Redesigning a nanobody against a DUF1642 domain-containing protein

The target is a DUF1642 domain-containing protein from Lactiplantibacillus plantarum, and the binder is a nanobody; each chain is numbered sequentially as shown.

Target sequence: MKVCNREPLESEQFNSSEEQAKKLGIIRYRGHWYFPTSSGDQEVLNGDWIVNKSNSGTCIMTDEEFQQQYAGLPVIPKAVADWIERGKSEYIDLDTALMLIIAARADAPEVTGPSKLIWSTHIADIAIAWSIGYQVEVDK

Starting nanobody: QVQLQESGGGLVQPGGSLRLSCAASGTGSRLLYMGWYRQAPGKERELVASILLGDFEDYAESVEGRFTISRDNVKNTLYLQMNSLKPEDTAMYYCRDWFDNSWGQGTQVTVSS

This is the structural model for those sequences.
Amino acid sequence: MKVCNREPLESEQFNSSEEQAKKLGIIRYRGHWYFPTSSGDQEVLNGDWIVNKSNSGTCIMTDEEFQQQYAGLPVIPKAVADWIERGKSEYIDLDTALMLIIAARADAPEVTGPSKLIWSTHIADIAIAWSIGYQVEVDK
Amino acid sequence: QVQLQESGGGLVQPGGSLRLSCAASGTGSRLLYMGWYRQAPGKERELVASILLGDFEDYAESVEGRFTISRDNVKNTLYLQMNSLKPEDTAMYYCRDWFDNSWGQGTQVTVSS
């Protein structure tokens, strides 16, 4: 598996409503819900998660599977995710990244701009996101 | 151990432009989190602009839309493009490297008719 912390992820838990099903492309057949795939239709139960991965497409998993795989990963704003990936592309290690956040919080609380999201995010969440993986906040 | 040297200051008329440069040298210089400060006579040093990794720029409200911070990692140089200068912008301008907590010696900008 390519490392999970490099793939943005969007997820939504299925509530069995017609409205949500229509939005997600989930169809109803003989009293059951299905998500169409190229290899066949996959049944979706109430409480299952629809998980969209930018590089791997959509998959359906039970709540138990989702919690085992993703429950420990922080949910962060896209701007924070972009910053993490930019830092990695410049070969910045975790220690340096954390020191940058600490410096920003100490000296720039009054500066307006996009970096405010980065230093308002809990530093422990950034450490986990950097080292292991993260989920990106879904726009509502 | 990071050494910072500002240049590009001078005397300019209101409405004019200047481009400040901050050359970084020394072991470990990477321009990861840089900024420009200014200090007018009798006033405290204030943050003017900062840049994090080159993509995340922040500006003081008094200069937003008129000043642009940028960096050139090849030349290891930080820039401040100052347009539409006002007499209120008159100050000594300093660059800072937050990662190393290093300061330059400053360059004077004077805006007067």

Nothing here has been tested at the bench: the structures, and every effect on binding, are a model's predictions.

The first round makes two edits in the nanobody's CDR2, Leu53Phe and Glu57Thr. In the starting design, Leu53 rests against the target's Trp83, Arg86 and Ile92, and its backbone hydrogen-bonds to Arg86. Glu57 only grazes the target's Gly113 and Pro114. The double edit ranks higher than the start and becomes the baseline. Phe53 now reaches Trp83, Gly87, Ile92, Ala97, Leu100 and Trp130, with its backbone bonded to Trp83, while the backbone of neighboring Gly54 picks up Arg86. Thr57 touches as little as Glu57 did. The larger aromatic side chain probably suits this greasy, Trp-lined patch, though the round doesn't separate the two edits.

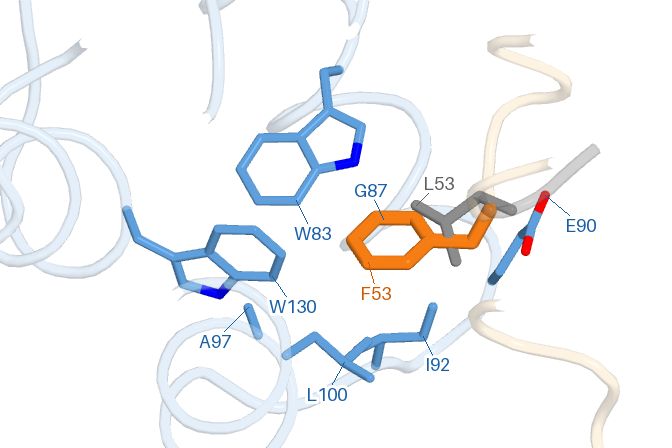
In this close-up of Leu53Phe, the old side chain is gray, the new one orange, and the target's Trp83, Gly87, Glu90, Ile92, Ala97, Leu100 and Trp130 are blue. Only one of the repeated predictions is pictured each time, with dashes for its possible hydrogen bonds; the text goes by what most predictions agree on, which may be fewer bonds.

Next come Leu52Ile and Gly54Leu, again in CDR2. Leu52 lies against the target's Trp83 and Trp119, and Gly54 offers its backbone to Arg86. By the score the pair is far inferior to the baseline, which stays in place. The model can't settle on a placement for the edited binder, so there are no new contacts to read. Leucine is much bulkier than glycine and may not fit at position 54, but Leu52Ile could also contribute.

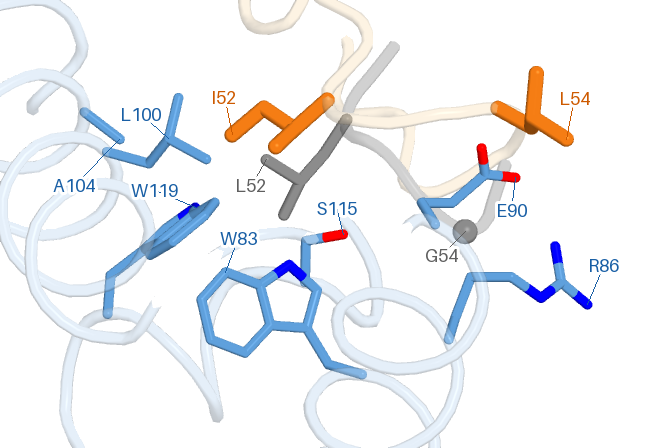
Close-up of Leu52Ile and Gly54Leu, with target residues Trp83, Arg86, Glu90, Leu100, Ala104, Ser115 and Trp119.

Leu52Arg is tried alone in the following round. The residue it replaces is the same Leu52, nestled against the target's two tryptophans, Trp83 and Trp119. The edit ranks far lower, and the baseline is unchanged. Once more the predicted complex is too uncertain to yield contacts. A likely reason is that arginine brings a positive charge to a spot where leucine had been meeting nonpolar surface.

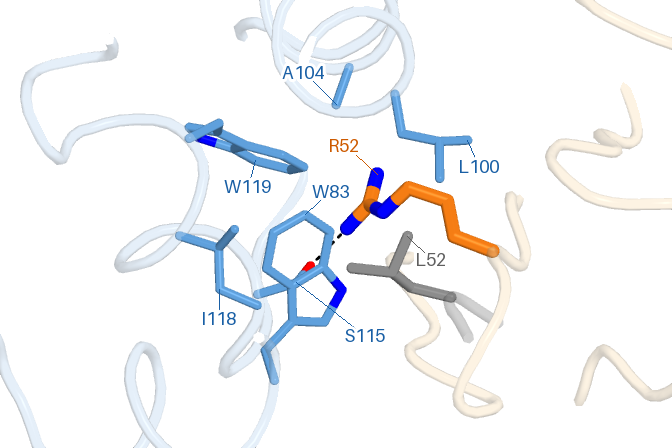
Close-up of Leu52Arg, with target residues Trp83, Leu100, Ala104, Ser115, Ile118 and Trp119.

Phe56Ala trims a large CDR2 side chain to a small one. Phe56 sits against the target's Trp83, Pro114 and Ile118. The edited design is far superior by the score and becomes the new baseline. Ala56 itself has only marginal contact with Trp83, Ser115 and Ile118, and the binder's Leu52 gives up Trp83. Elsewhere, though, the nanobody's Arg30 side chain now hydrogen-bonds to the backbone of the target's Glu90, and Tyr33 meets Ala103 and hydrogen-bonds to Asp107. Perhaps the smaller residue lets the rest of the binder settle more favorably; its own contacts don't account for the gain.

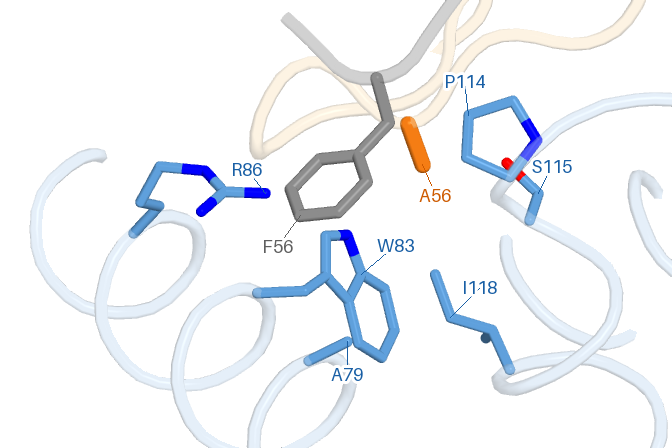
Close-up of Phe56Ala, with target residues Ala79, Trp83, Arg86, Pro114, Ser115 and Ile118.

Two CDR2 edits, Leu52Met and Tyr59Leu, arrive together. In the current baseline Leu52 touches the target's Leu100, Ile101, Ala104 and Trp119, while Tyr59 pairs backbone to backbone with Thr112. This version ranks lower, and the baseline holds. Met52 keeps only Leu100, and Leu59 loses the hydrogen bond, merely brushing Thr112 and Gly113. The binder's Tyr33 gains Leu100 but drops its hydrogen bond to Asp107; Leu32 leaves Ile92, and Phe53 leaves Ile101. The thinner contact around position 52 may explain the drop, but the edits aren't tested apart.

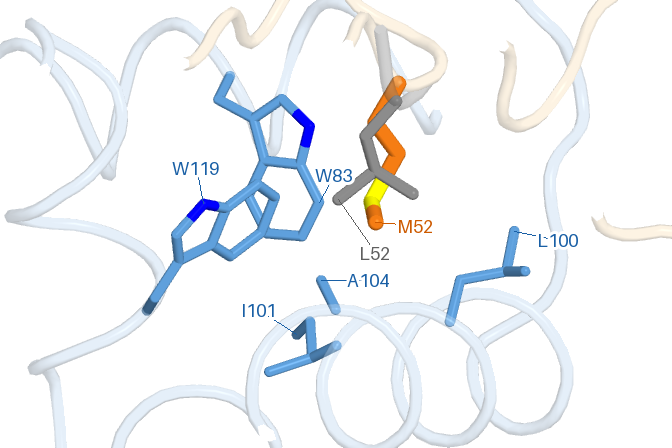
Close-up of Leu52Met, with target residues Trp83, Leu100, Ile101, Ala104 and Trp119.

The next round pairs Gly54Gln with Ala56Phe, the latter restoring the starting residue at 56. Gly54 uses its backbone to bond with the target's Arg86 and Glu90; Ala56 lies lightly near Trp83, Ser115 and Ile118. Against the baseline, the pair is far inferior by the score and is not kept. No dependable placement emerges, so neither new side chain can be assigned contacts. Both edits add bulk, which this part of the interface may not accommodate, and the result can't be pinned on either one.

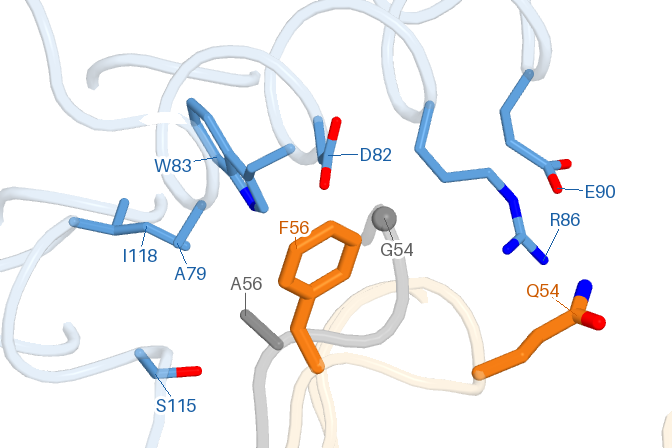
Close-up of Ala56Phe and Gly54Gln, with target residues Ala79, Asp82, Trp83, Arg86, Glu90, Ser115 and Ile118.

Phe53Val is a single edit at the center of CDR2. Phe53 is in contact with the target's Trp83, Gly87, Ile92, Ala97, Leu100, Ile101 and Trp130, and its backbone bonds to Trp83. The valine version ranks far lower, leaving the baseline as it was. The model no longer places the binder with confidence. Valine is still nonpolar but is smaller and lacks the aromatic ring, so it probably can't fill the space that phenylalanine does.

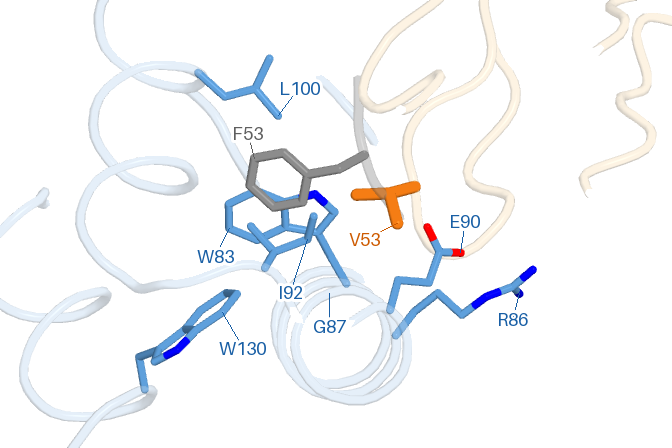
Close-up of Phe53Val, with target residues Trp83, Arg86, Gly87, Glu90, Ile92, Leu100 and Trp130.

Phe53Leu and Tyr59Val form the following round. Phe53 has the broad set of contacts just described, and Tyr59 has its backbone pairing with the target's Thr112. The double edit is far inferior by the score, and the baseline stands. Leu53 retains Trp83, Gly87, Ile92 and Leu100 but no longer reaches Ala97, Ile101 or Trp130. Val59 preserves the backbone pairing. Gly54 loses its bonds to Arg86 and Glu90, and Leu52 loses Ile101, while Tyr33 and Tyr37 of the binder engage Asp107 and Leu47 meets Ala108. Leucine's smaller side chain is a plausible cause, though Tyr59Val can't be excluded.

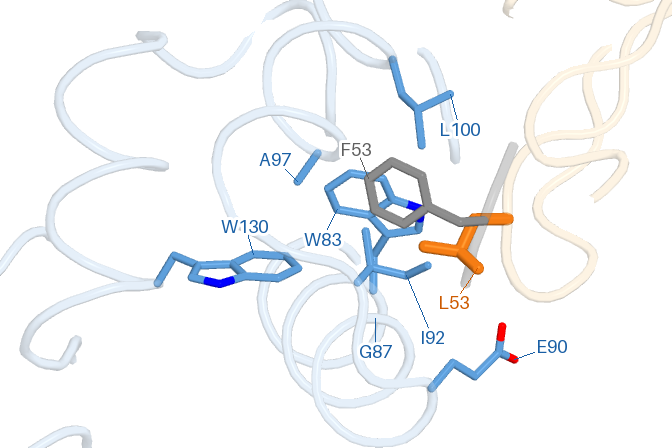
Close-up of Phe53Leu, with target residues Trp83, Gly87, Glu90, Ile92, Ala97, Leu100 and Trp130.

Asp55Gly and Ala56Tyr are now made side by side. Asp55 comes only slightly near the target's Glu90, and Ala56 has its light contact with Trp83, Ser115 and Ile118. The result ranks far lower, so neither edit is carried forward. Gly55 makes no lasting contact. Tyr56 does gain Trp83, Pro114 and Ile118, yet Arg30 loses the Glu90 backbone and Tyr33 trades Ala103 and Asp107 for Trp119. Leu52 returns to Trp83, and the binder's Arg96 forms a salt bridge with Asp107. A large residue at 56 may disturb its surroundings, but the loss of Asp55 is mixed into the same result.

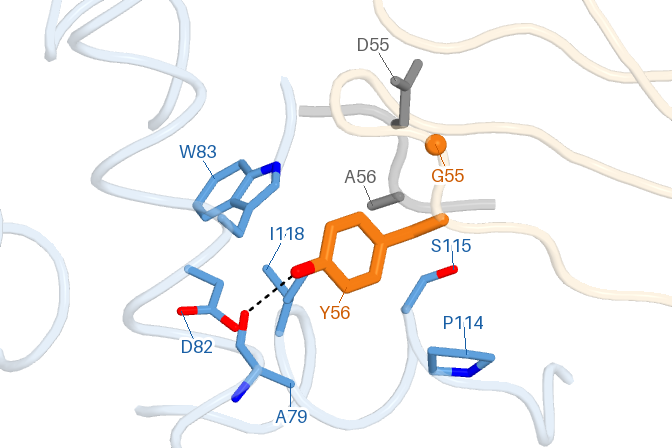
Close-up of Ala56Tyr and Asp55Gly, with target residues Ala79, Asp82, Trp83, Pro114, Ser115 and Ile118.

Thr57Val changes a single CDR2 residue whose backbone hydrogen-bonds to the target's Ser115. The edited design ranks level with the baseline, which is retained. Val57 makes the same backbone bond. Since that bond doesn't depend on the side chain, swapping a polar residue for a nonpolar one of similar size probably matters little here.

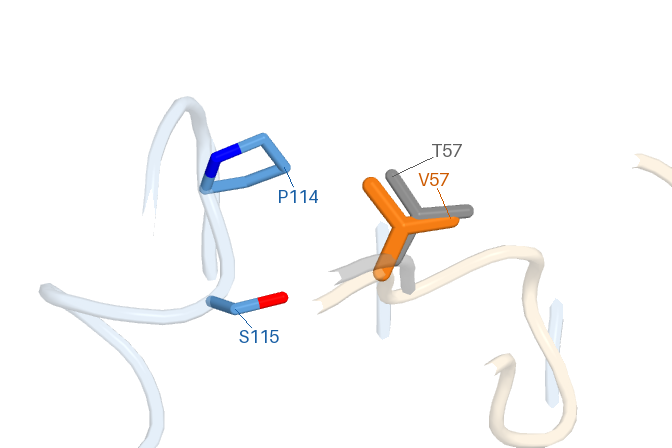
Close-up of Thr57Val, with target residues Pro114 and Ser115.

Asp58Phe and Tyr59Met alter the end of CDR2. Asp58 lies against the target's Val111, Thr112 and Trp119 and hydrogen-bonds to Trp119; Tyr59 pairs through its backbone with Thr112. Together the edits are superior by the score, and the design carrying both becomes the baseline. Phe58 now sits on Ala108 and Val111, while Met59 has no lasting contact. Leu47 gains Asp107 and Ala56 gains Ile118, but Leu52 loses Ala104, Phe53 loses Ile101 and Phe99 loses Leu100. Phe58 probably benefits from meeting nonpolar residues, though the edits' separate effects remain unknown.

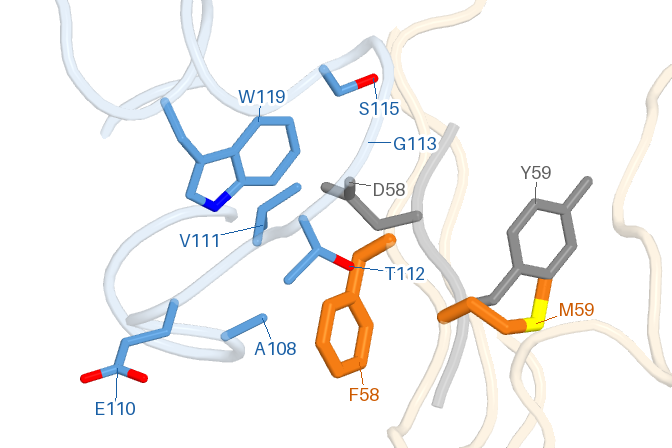
Close-up of Asp58Phe and Tyr59Met, with target residues Ala108, Glu110, Val111, Thr112, Gly113, Ser115 and Trp119.

Phe53Leu returns, this time with Gly54Asn. Phe53 fills the patch around the target's Trp83, Gly87, Ile92, Ala97, Leu100 and Trp130, and the backbone of Gly54 bonds to Arg86 and Glu90. The pair ranks far lower than the baseline and is dropped. The binder is predicted in a different pose, in which neither Leu53 nor Asn54 has steady contact with the target. Losing the large aromatic residue may weaken the predicted anchoring, but the contribution of Gly54Asn can't be separated.

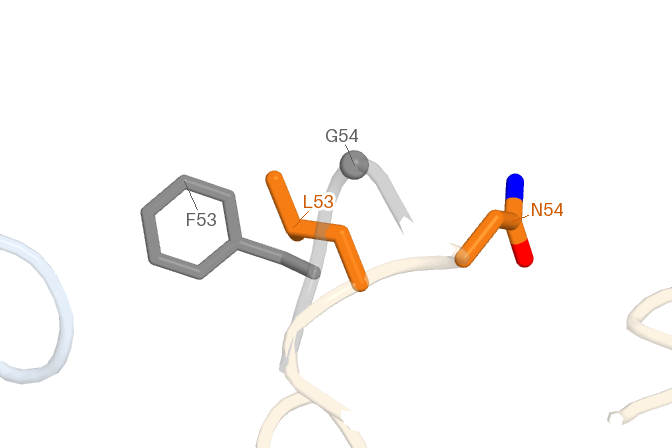
Close-up of Phe53Leu and Gly54Asn, with the old binder laid onto the new pose and no target residue close enough to be drawn.

The focus moves to CDR3 with Phe99Tyr and Asn101Asp. Phe99 contacts the target's Met99, whereas Asn101 has no steady contact. By the score this version is neither superior nor inferior, and the baseline remains. Tyr99 touches Thr96, Met99 and Leu100; Asp101 stays out of contact. Tyrosine keeps the aromatic ring, which may be why the exchange is tolerated, and its extra contacts bring no clear predicted benefit.

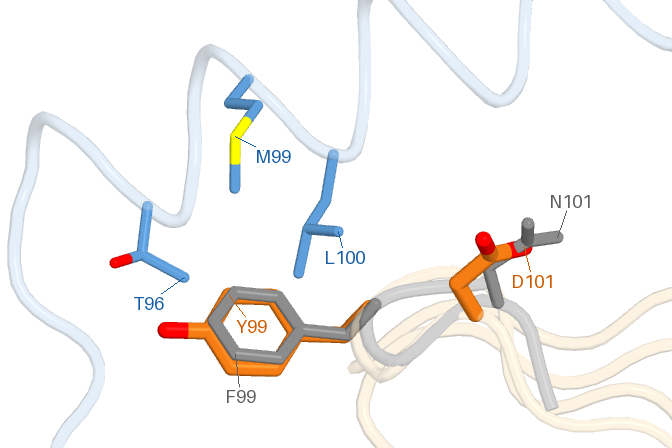
Close-up of Phe99Tyr and Asn101Asp, with target residues Thr96, Met99 and Leu100.

Leu32Tyr is a lone edit in CDR1, where Leu32 rests on the target's Ile92 and Leu100. It ranks about equal to the baseline, which is kept. Tyr32 holds both of those contacts and adds a side-chain hydrogen bond to the backbone of Glu90, while Arg30 loses its own bond there. Tyr33 also gains Leu100. One polar contact seems to replace another, in keeping with the flat result.

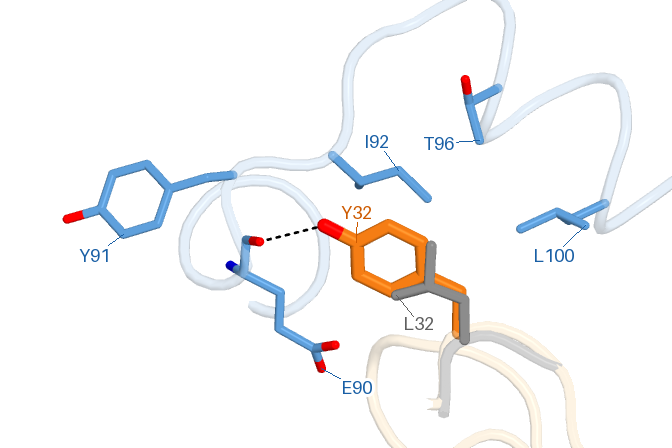
Close-up of Leu32Tyr, with target residues Glu90, Tyr91, Ile92, Thr96 and Leu100.

Phe53Leu and Ala56Phe together restore the starting residues at both positions. Phe53 still covers the Trp83, Ile92, Leu100 and Trp130 region of the target, and Ala56 touches Ile118. The reversal is far inferior by the score, so the baseline is unchanged. Leu53 is left with Trp83 and Arg86, and Phe56 reaches Trp83, Arg86 and Ile118. Leu52 loses Ile101 and Trp119, though Tyr37 gains Asp107 and Leu47 gains Ala108. A large residue at 56 doesn't appear to make up for a smaller one at 53, though the two effects remain joined.

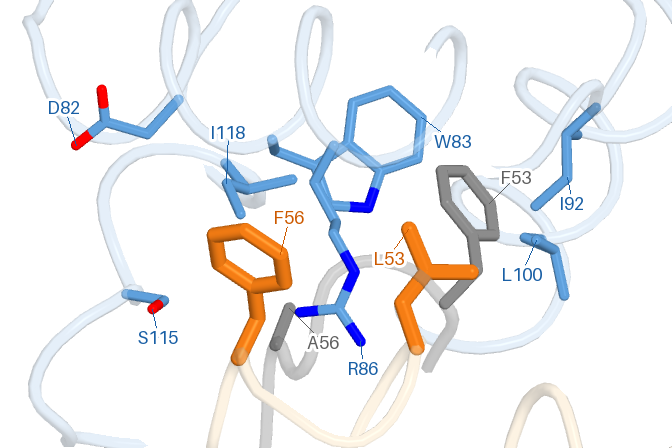
Close-up of Phe53Leu and Ala56Phe, with target residues Asp82, Trp83, Arg86, Ile92, Leu100, Ser115 and Ile118.

The overall best is therefore the baseline set by Asp58Phe and Tyr59Met, which also carries Leu53Phe, Glu57Thr and Phe56Ala. It ranks far higher than the starting design.

Final nanobody: QVQLQESGGGLVQPGGSLRLSCAASGTGSRLLYMGWYRQAPGKERELVASILFGDATFMAESVEGRFTISRDNVKNTLYLQMNSLKPEDTAMYYCRDWFDNSWGQGTQVTVSS

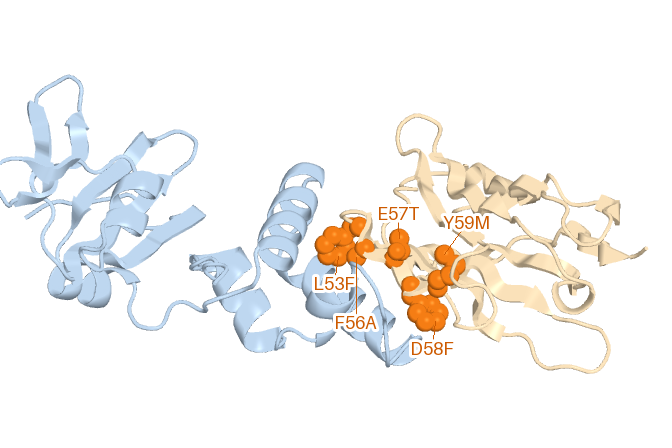
The whole final complex, with the target in pale blue, the binder in pale orange, and the side chains that differ from the start as orange spheres.

For this target, the predictions favor a nanobody whose CDR2 carries much of the interface. Position 53 wants a large aromatic side chain, phenylalanine, against the target's Trp83, Ile92, Leu100 and Trp130; valine alone fares far worse, and leucine does so in every pairing tried. Position 52 appears to want leucine: arginine is strongly disfavored, while isoleucine and methionine were tried only alongside other edits. Position 56 favors a small alanine once Phe53 is present, and the designs that put an aromatic residue back all rank far lower, each with a second edit. Glycine at 54 looks worth keeping for its backbone bonds to Arg86 and Glu90, though its replacements were never tested alone. Phenylalanine at 58, facing Ala108 and Val111, is favored only in combination with Met59. Positions 57, 32 and 99 tolerate the exchanges tried. Arg30, Tyr33 and Trp98 also contribute predicted contacts, but no edit tests them. The main things to avoid are charge at 52, lost bulk at 53 and, more tentatively, added bulk at 54 or 56.